# Reshaping a minibinder for a Pedobacter hydrolase

The target is a haloacid dehalogenase-like hydrolase from Pedobacter.

Target sequence: MKNSSLISKIKCIIFNLEELIQITGAKEGLKELELSYLVLSDSSKANIEEVLSKAGLTSFFTAQHIFSESGSFPDAAKSFGLQFSECAIVDTHEVGMELAKKGDFWIFERRNGTDKEGFENKGGLLFNDFDELRELIDLFNAEVDLETEKP

Starting binder sequence: RRRRRRLLRRANDLASAFAFASPRQAQLLMLVADELIEQMEEDGGLDDEDREFIERIQRRIEAYRNQ

Folding the sequences together gives this model.
Amino acid sequence: MKNSSLISKIKCIIFNLEELIQITGAKEGLKELELSYLVLSDSSKANIEEVLSKAGLTSFFTAQHIFSESGSFPDAAKSFGLQFSECAIVDTHEVGMELAKKGDFWIFERRNGTDKEGFENKGGLLFNDFDELRELIDLFNAEVDLETEKP
Amino acid sequence: RRRRRRLLRRANDLASAFAFASPRQAQLLMLVADELIEQMEEDGGLDDEDREFIERIQRRIEAYRNQ
């Protein structure tokens, strides 16, 4: 059965807080994209809420969606009943590559600076702004739908 | 041209990421990369450098599929 071989759609994005606040277009993109959103940081919950407030993102991350201090991406996914393969992780290269060893997370990395040789990379899925992140997730989920419909 | 280069970069990024993905994740990444390449070919206007780069991406995809 083709469904038994496969790949879940991305249903949730779990953001490192420091990366989230640097994504161009995040406020409008989060409003338009129909996914669940979680945020994770080593900071206290109060500090996370203050950072989100200054960035204008508070409405997207309620108390249950904030994972502070000793929180981890696997624990965040589990607390929402999500398989790791249903989660897109947005963090730095080093953190993403360590997470890839722990499970089937989709690893996204915000691209830093101009990449004049940008046809090669050796890491996670790169994006420059929220529009590109959204486009990648939409393409991914559309392809999952097509694979589940094939005879 | 800038849209073509952005799409090519995206396809390369997807095809390059399979080393860090499970086999099932890599299959989906490659299907998405193939779709992006097909869109660029349908849009037209690819120069010789673009075609050479697409061929490199496609060889990487084929090598993975034959594992």

Every structure and binding outcome described here is computed, and none has been measured.

## 1. Ala17Ser

Is the Ala17Ser mutant predicted to be better than the starting design, worse, or tied with it? Better.

In the binder's first helix, Ala17 rests against target Leu125. Serine stays small but adds a hydroxyl, and it forms a hydrogen bond to the backbone of target Gly124, which probably explains the gain. Binder Leu14 also trades Leu125 for target Phe140. This mutant becomes the running best.

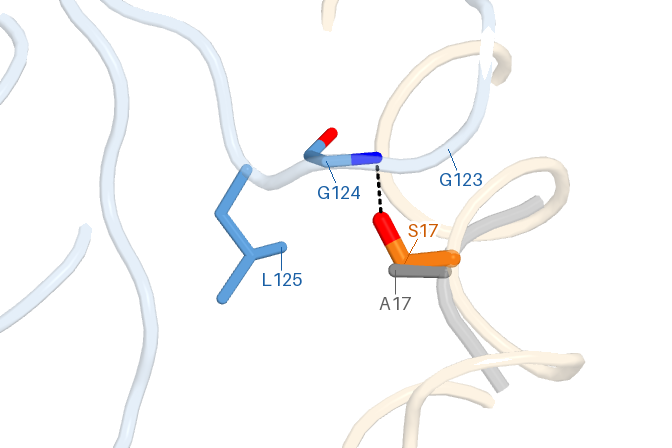
Ala17Ser beside target Gly123, Gly124 and Leu125, with the old side chain in gray, the new one in orange and the target's residues in blue. Dashes in these pictures mark polar contacts in a single prediction; the discussion ignores those that don't recur across predictions.

## 2. Phe20Tyr and Leu28Ile

Taken together, are Phe20Tyr and Leu28Ile enhancing, neutral or detrimental for predicted affinity? Detrimental.

Tyrosine in the first helix keeps phenylalanine's contacts with target Met97, Lys122 and Gly123. In the second helix, Leu28 lies against target Trp106, Phe140, Glu143 and Val144, whereas isoleucine reaches only Trp106 and Ile7. Branching closer to the backbone may fit this largely hydrophobic patch poorly, though neither swap is tested alone. Both are dropped.

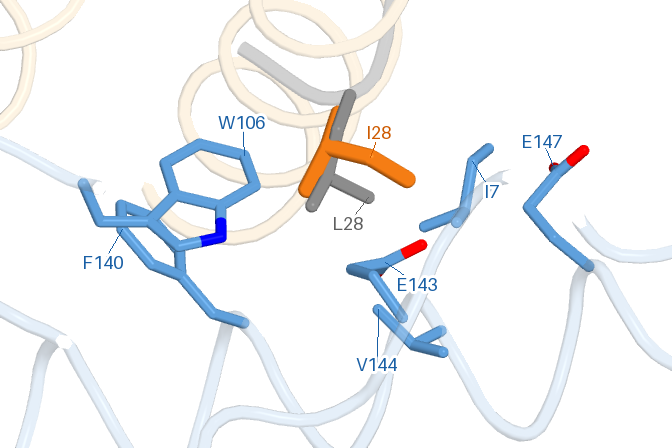
Leu28Ile among target Ile7, Trp106, Phe140, Glu143 and Val144.

## 3. Phe53Tyr

Would the Phe53Tyr mutant be expected to bind less well than the running best? Yes, less well.

From the binder's third helix, Phe53 meets target Phe119. Tyrosine finds no lasting partner, and binder Arg5, Leu8 and Arg9 also leave Phe119 as Arg56 and Arg60 move in. The added hydroxyl seems to disturb a nonpolar meeting of two rings, so phenylalanine stays.

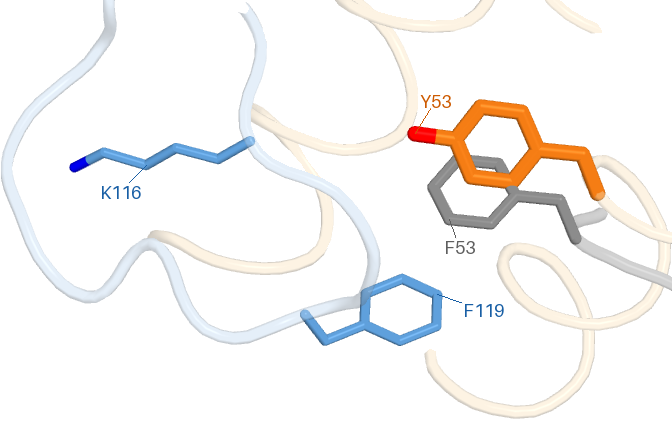
Phe53Tyr with target Lys116 and Phe119.

## 4. Ser16Gly

Better, worse or a tie: where does the prediction put Ser16Gly? Worse.

Ser16, in the binder's first helix, sits against target Asn121. Glycine only grazes that residue and the neighboring Lys122 and Gly123. Losing the side chain removes some contact, and glycine's flexibility may also loosen the helix.

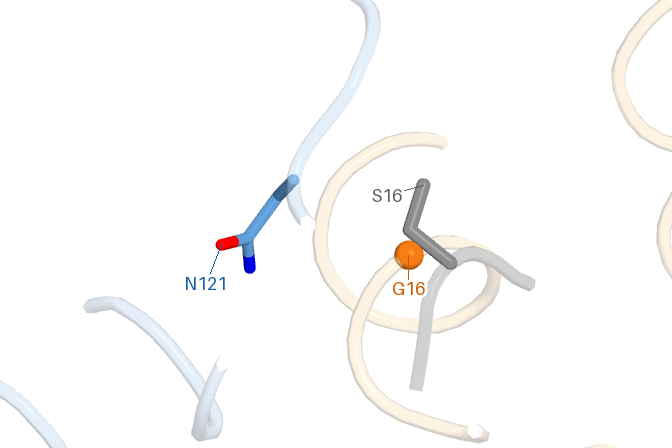
Ser16Gly next to target Asn121.

## 5. Gln25Phe

Does Gln25Phe enhance computed affinity, leave it alone or harm it? It harms it severely.

Gln25, in the binder's second helix, makes hydrogen bonds to the backbone of target Asp104 and Phe105 while leaning on Trp106. The mutant cannot be placed reliably on the target, so its contacts are unknown. A phenyl ring cannot replace the amide's hydrogen bonds, which is a likely cause.

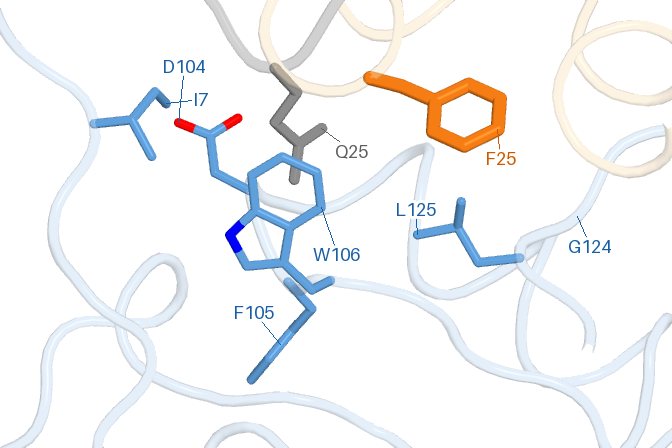
Gln25Phe, laid onto the earlier design's pose, near target Asp104, Phe105 and Trp106.

## 6. Arg10Asp

Should we expect Arg10Asp to bind less well than the running best? Yes, it is predicted to be weaker.

Arg10, in the binder's first helix, forms salt bridges with target Glu132 and Glu135 and touches Leu136. Aspartate loses these and only skims target Leu126, and the binder shifts. The natural inference is that the glutamates repel a negative charge here.

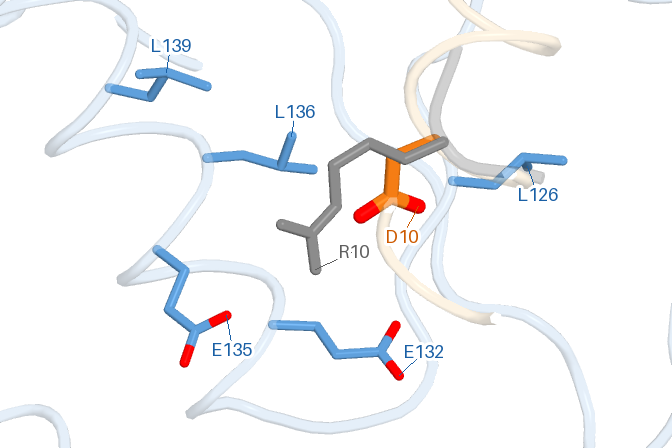
Arg10Asp with target Leu126, Glu132, Glu135 and Leu136.

## 7. Asn12Phe

Does Asn12Phe come out better, worse or tied in modelled binding? Worse.

Asn12, also in the binder's first helix, touches target Phe119 and hydrogen-bonds to its backbone. Phenylalanine contacts target Gly118 and Phe119 but gives up that bond. The pose moves, and binder Arg9 loses its salt bridge to target Glu132. Extra nonpolar bulk apparently cannot make up for a well-placed polar contact.

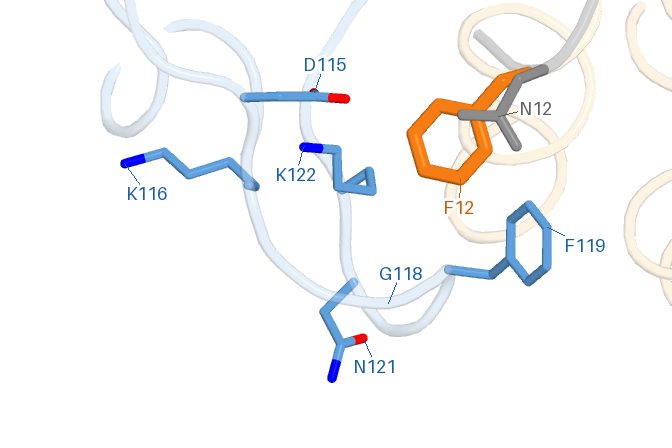
Asn12Phe near target Gly118, Phe119 and Asn121.

## 8. Leu31Pro

How should we class the predicted effect of Leu31Pro: enhancing, neutral or detrimental? Strongly detrimental.

Leu31, midway along the binder's second helix, lies against target Glu143 and Glu147, and proline keeps only Glu143. Proline also lacks the backbone amide hydrogen that a helix relies on. Distortion of the helix probably matters more than the lost contact.

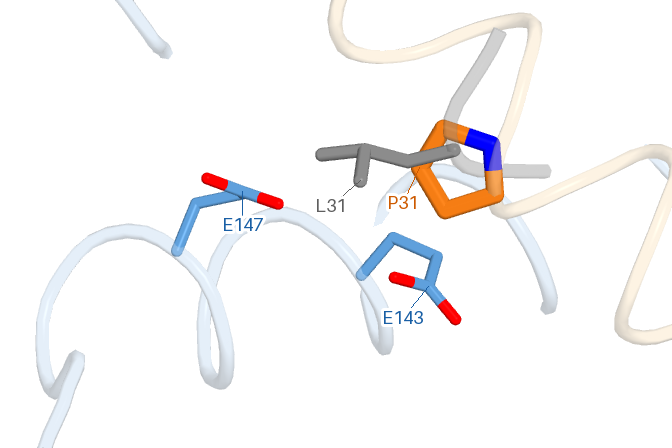
Leu31Pro beside target Glu143 and Glu147.

## 9. Ser22Lys

Would Ser22Lys be predicted to bind less well than the running best? Yes, far less well.

Ser22 lies in the loop between the binder's first and second helices, just brushing target Asp104. Lysine makes fuller contact with Asp104, so the local contacts do not explain the loss. One possibility is that serine caps the start of the second helix, a job lysine does poorly.

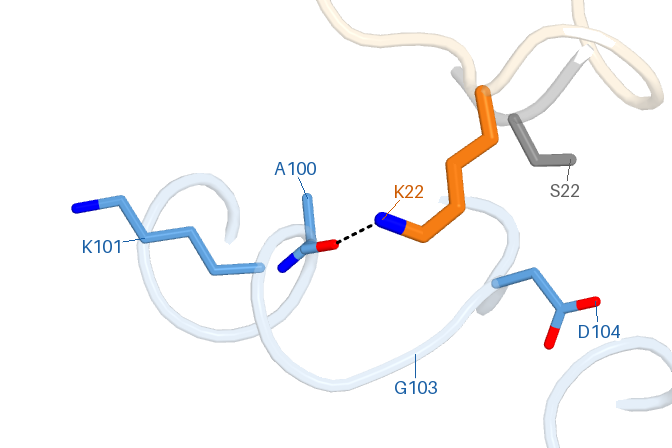
Ser22Lys near target Ala100, Lys101, Gly103 and Asp104.

## 10. Arg24His

Which word fits the prediction for Arg24His: better, worse or tie? Worse.

Near the start of the binder's second helix, Arg24 has only glancing contact with target Ser5, Leu6 and Ile7. Histidine settles against Leu6 and Ile7 and hydrogen-bonds to the Leu6 backbone. These added contacts leave the result unexplained, and the running best still carries only Ala17Ser.

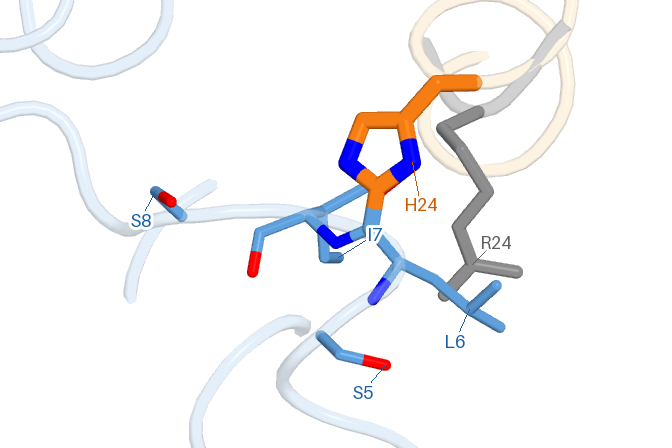
Arg24His alongside target Ser5, Leu6 and Ile7.

## 11. Leu14Ile and Leu29Met

Is the pairing of Leu14Ile and Leu29Met enhancing, neutral or detrimental for computed affinity? Enhancing.

In the first helix, Leu14 touches target Phe140, while isoleucine meets Leu136 instead. In the second helix, methionine keeps leucine's partners, target Trp106, Leu125 and Phe140. Binder Ser16 also gains a backbone-to-backbone hydrogen bond with target Lys122.

Both side chains stay hydrophobic, so a better match in shape is plausible, but neither swap can be credited alone. Both enter the running best.

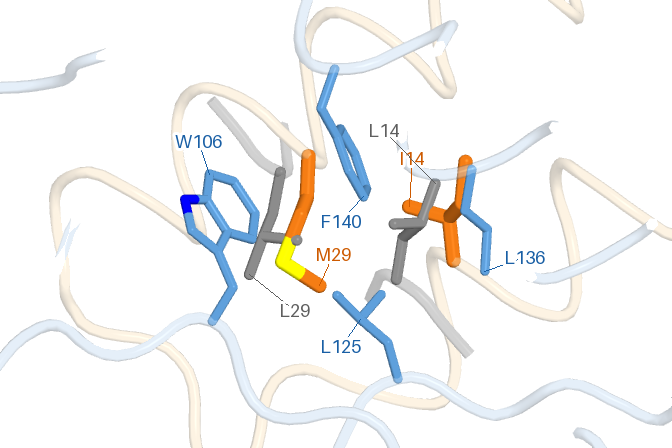
Leu14Ile and Leu29Met with target Trp106, Leu125, Leu136 and Phe140.

## 12. Ala15His and Arg60Leu

Would a mutant with Ala15His and Arg60Leu be expected to bind less well than the running best? Yes, much less well.

Ala15 in the first helix lightly touches target Asn121, and Arg60 in the third rests on target Phe119. Neither replacement holds a steady contact with the target. Histidine may crowd a spot suited to alanine, or leucine may fall short of Phe119, but the effects cannot be separated. Neither swap is kept.

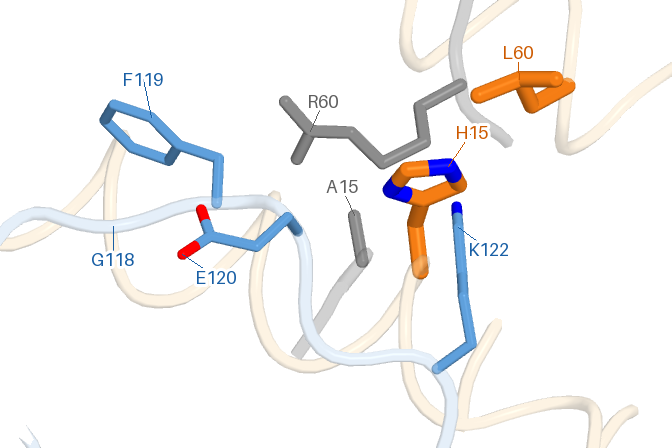
Ala15His and Arg60Leu with target Gly118, Phe119, Glu120 and Lys122.

## 13. Arg10His

Is Arg10His better, worse or a tie in predicted binding? Better.

Binder Arg10 has salt bridges to target Glu132 and Glu135. Histidine instead lies against Glu132 and hydrogen-bonds to Glu135, while keeping contact with target Leu136. Recall that aspartate fares worse here. Together, the results suggest that this acidic patch dislikes negative charge but does not require arginine's salt bridges. His10 is carried forward.

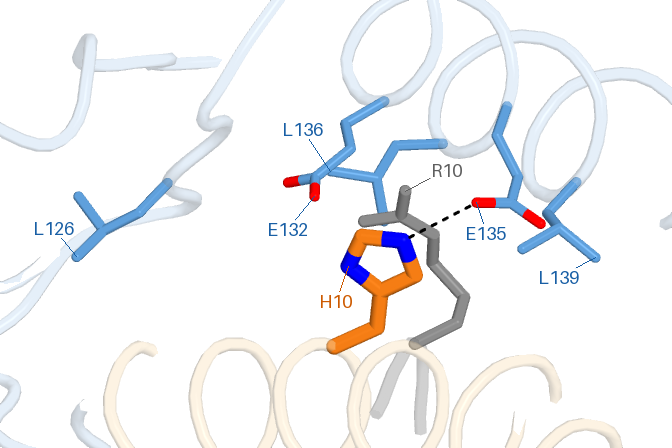
Arg10His beside target Glu132, Glu135 and Leu136.

## 14. Asp13Thr

Does Asp13Thr raise modelled affinity, leave it unchanged or lower it? It raises it.

Asp13, in the binder's first helix, has a salt bridge to target Arg111, a hydrogen bond to Asn121 and contact with Leu126. Threonine gives up the Arg111 and Asn121 links, stays against Leu126 and hydrogen-bonds to its backbone. Binder Ser17 gains a bond to the backbone of target Gly123, and binder Arg6 a salt bridge to target Asp129.

A neutral hydroxyl and methyl may be easier to bury beside leucine than a carboxylate is. Thr13 joins the running best.

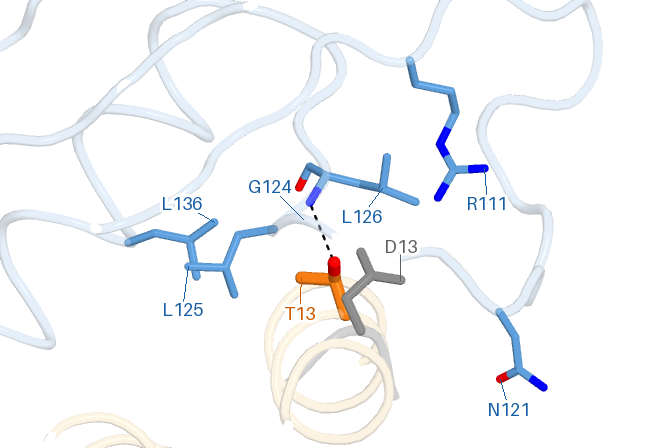
Asp13Thr with target Arg111, Asn121 and Leu126.

## 15. Leu36Val

Would Leu36Val bind less well than the running best? No, it is predicted to bind about as well.

From the binder's second helix, both leucine and valine reach target Leu139. The smaller hydrophobic side chain seems sufficient but offers no advantage, so Leu36 stays.

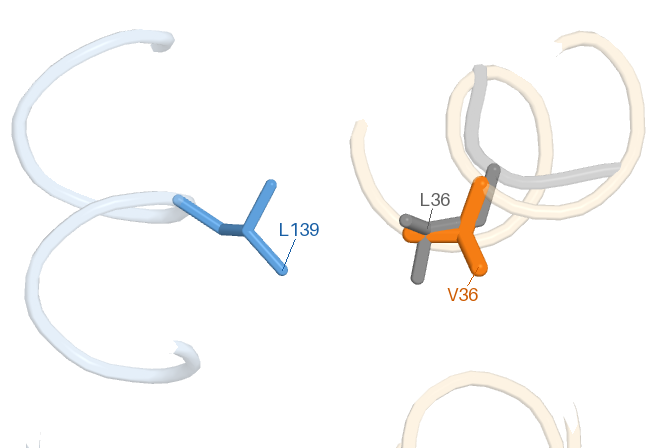
Leu36Val next to target Leu139.

## 16. Arg9Leu

Does the computation call Arg9Leu better, worse or a tie? A tie.

Arg9, in the binder's first helix, forms salt bridges with target Glu117 and Glu132. Leucine still touches Glu117 but loses the bridges, and binder Phe53 parts from target Phe119. These charge pairs may contribute little overall, as is common where water competes for them. Arg9 is retained.

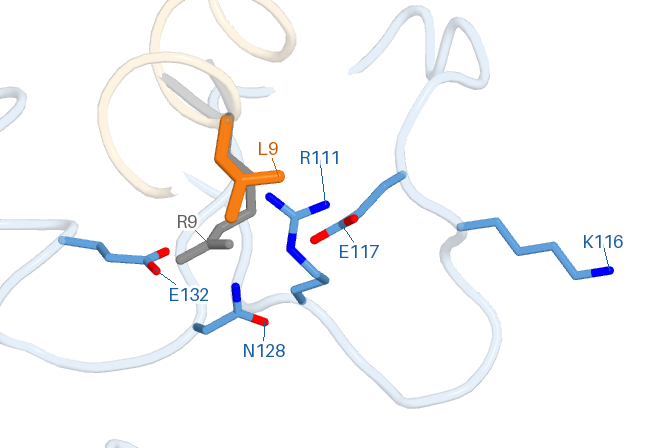
Arg9Leu near target Arg111, Glu117 and Glu132.

## 17. Arg60Tyr

Is Arg60Tyr enhancing, neutral or detrimental for predicted affinity? Neutral.

In the running best, Arg60 of the third helix only grazes target Phe119 and Asn121. Tyrosine rests more fully on Phe119 without a clear benefit, which suggests that this position is peripheral. Arg60 stays.

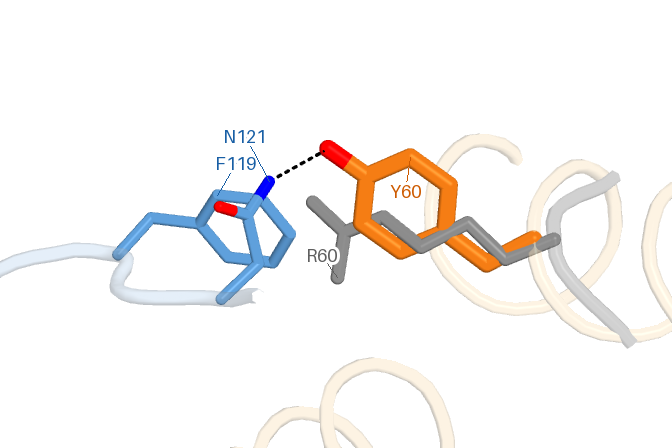
Arg60Tyr with target Phe119 and Asn121.

## What this target wants from a binder

The best design overall carries Arg10His, Asp13Thr, Leu14Ile, Ala17Ser and Leu29Met. It is predicted to bind far better than the starting design, and its interface is modelled with confidence.

Final binder sequence: RRRRRRLLRHANTIASSFAFASPRQAQLMMLVADELIEQMEEDGGLDDEDREFIERIQRRIEAYRNQ

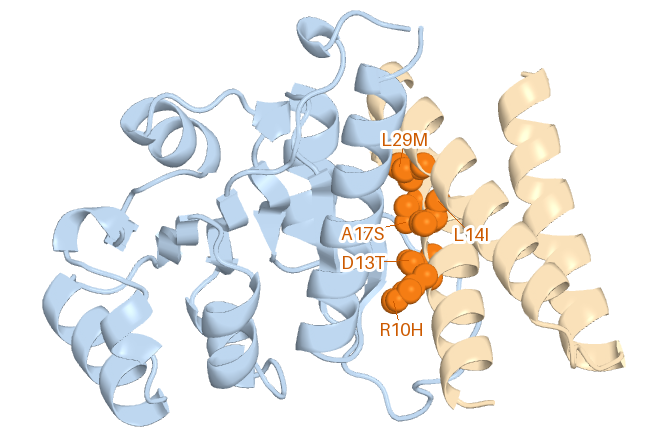
The whole final complex, with the target in pale blue, the binder in pale orange and the side chains that differ from the start as orange spheres.

The predictions favor neutral polar side chains that reach the target's backbone. Binder Thr13 bonds to target Leu126, Ser17 to Gly123 and Gly124, and Gln25 to Asp104 and Phe105. At binder position 10, facing target Glu132 and Glu135, they prefer histidine to arginine, and arginine to aspartate.

They also favor well-fitted hydrophobic side chains over target Trp106, Leu125, Leu136 and Phe140. Binder Ile14 and Met29, tested only as a pair, cover this surface along with Leu28 and Val32. To either side, binder Phe20 lies by target Met97 and Leu31 by Glu143 and Glu147. Against target Phe119, binder Asn12 and Phe53 are preferred to the replacements tried. There is some freedom at binder positions 9, 36 and 60, which accept leucine, valine and tyrosine respectively.

The largest predicted losses come from phenylalanine at binder position 25, proline at 31, lysine at 22, and the pairing of His15 with Leu60. The predictions also advise against Asp10, Phe12, Gly16, His24, Tyr53 and the pairing of Tyr20 with Ile28 in the binder. Overall, they appear to favor intact helices, close hydrophobic fit and hydrogen bonds to the target's backbone over added bulk or charge.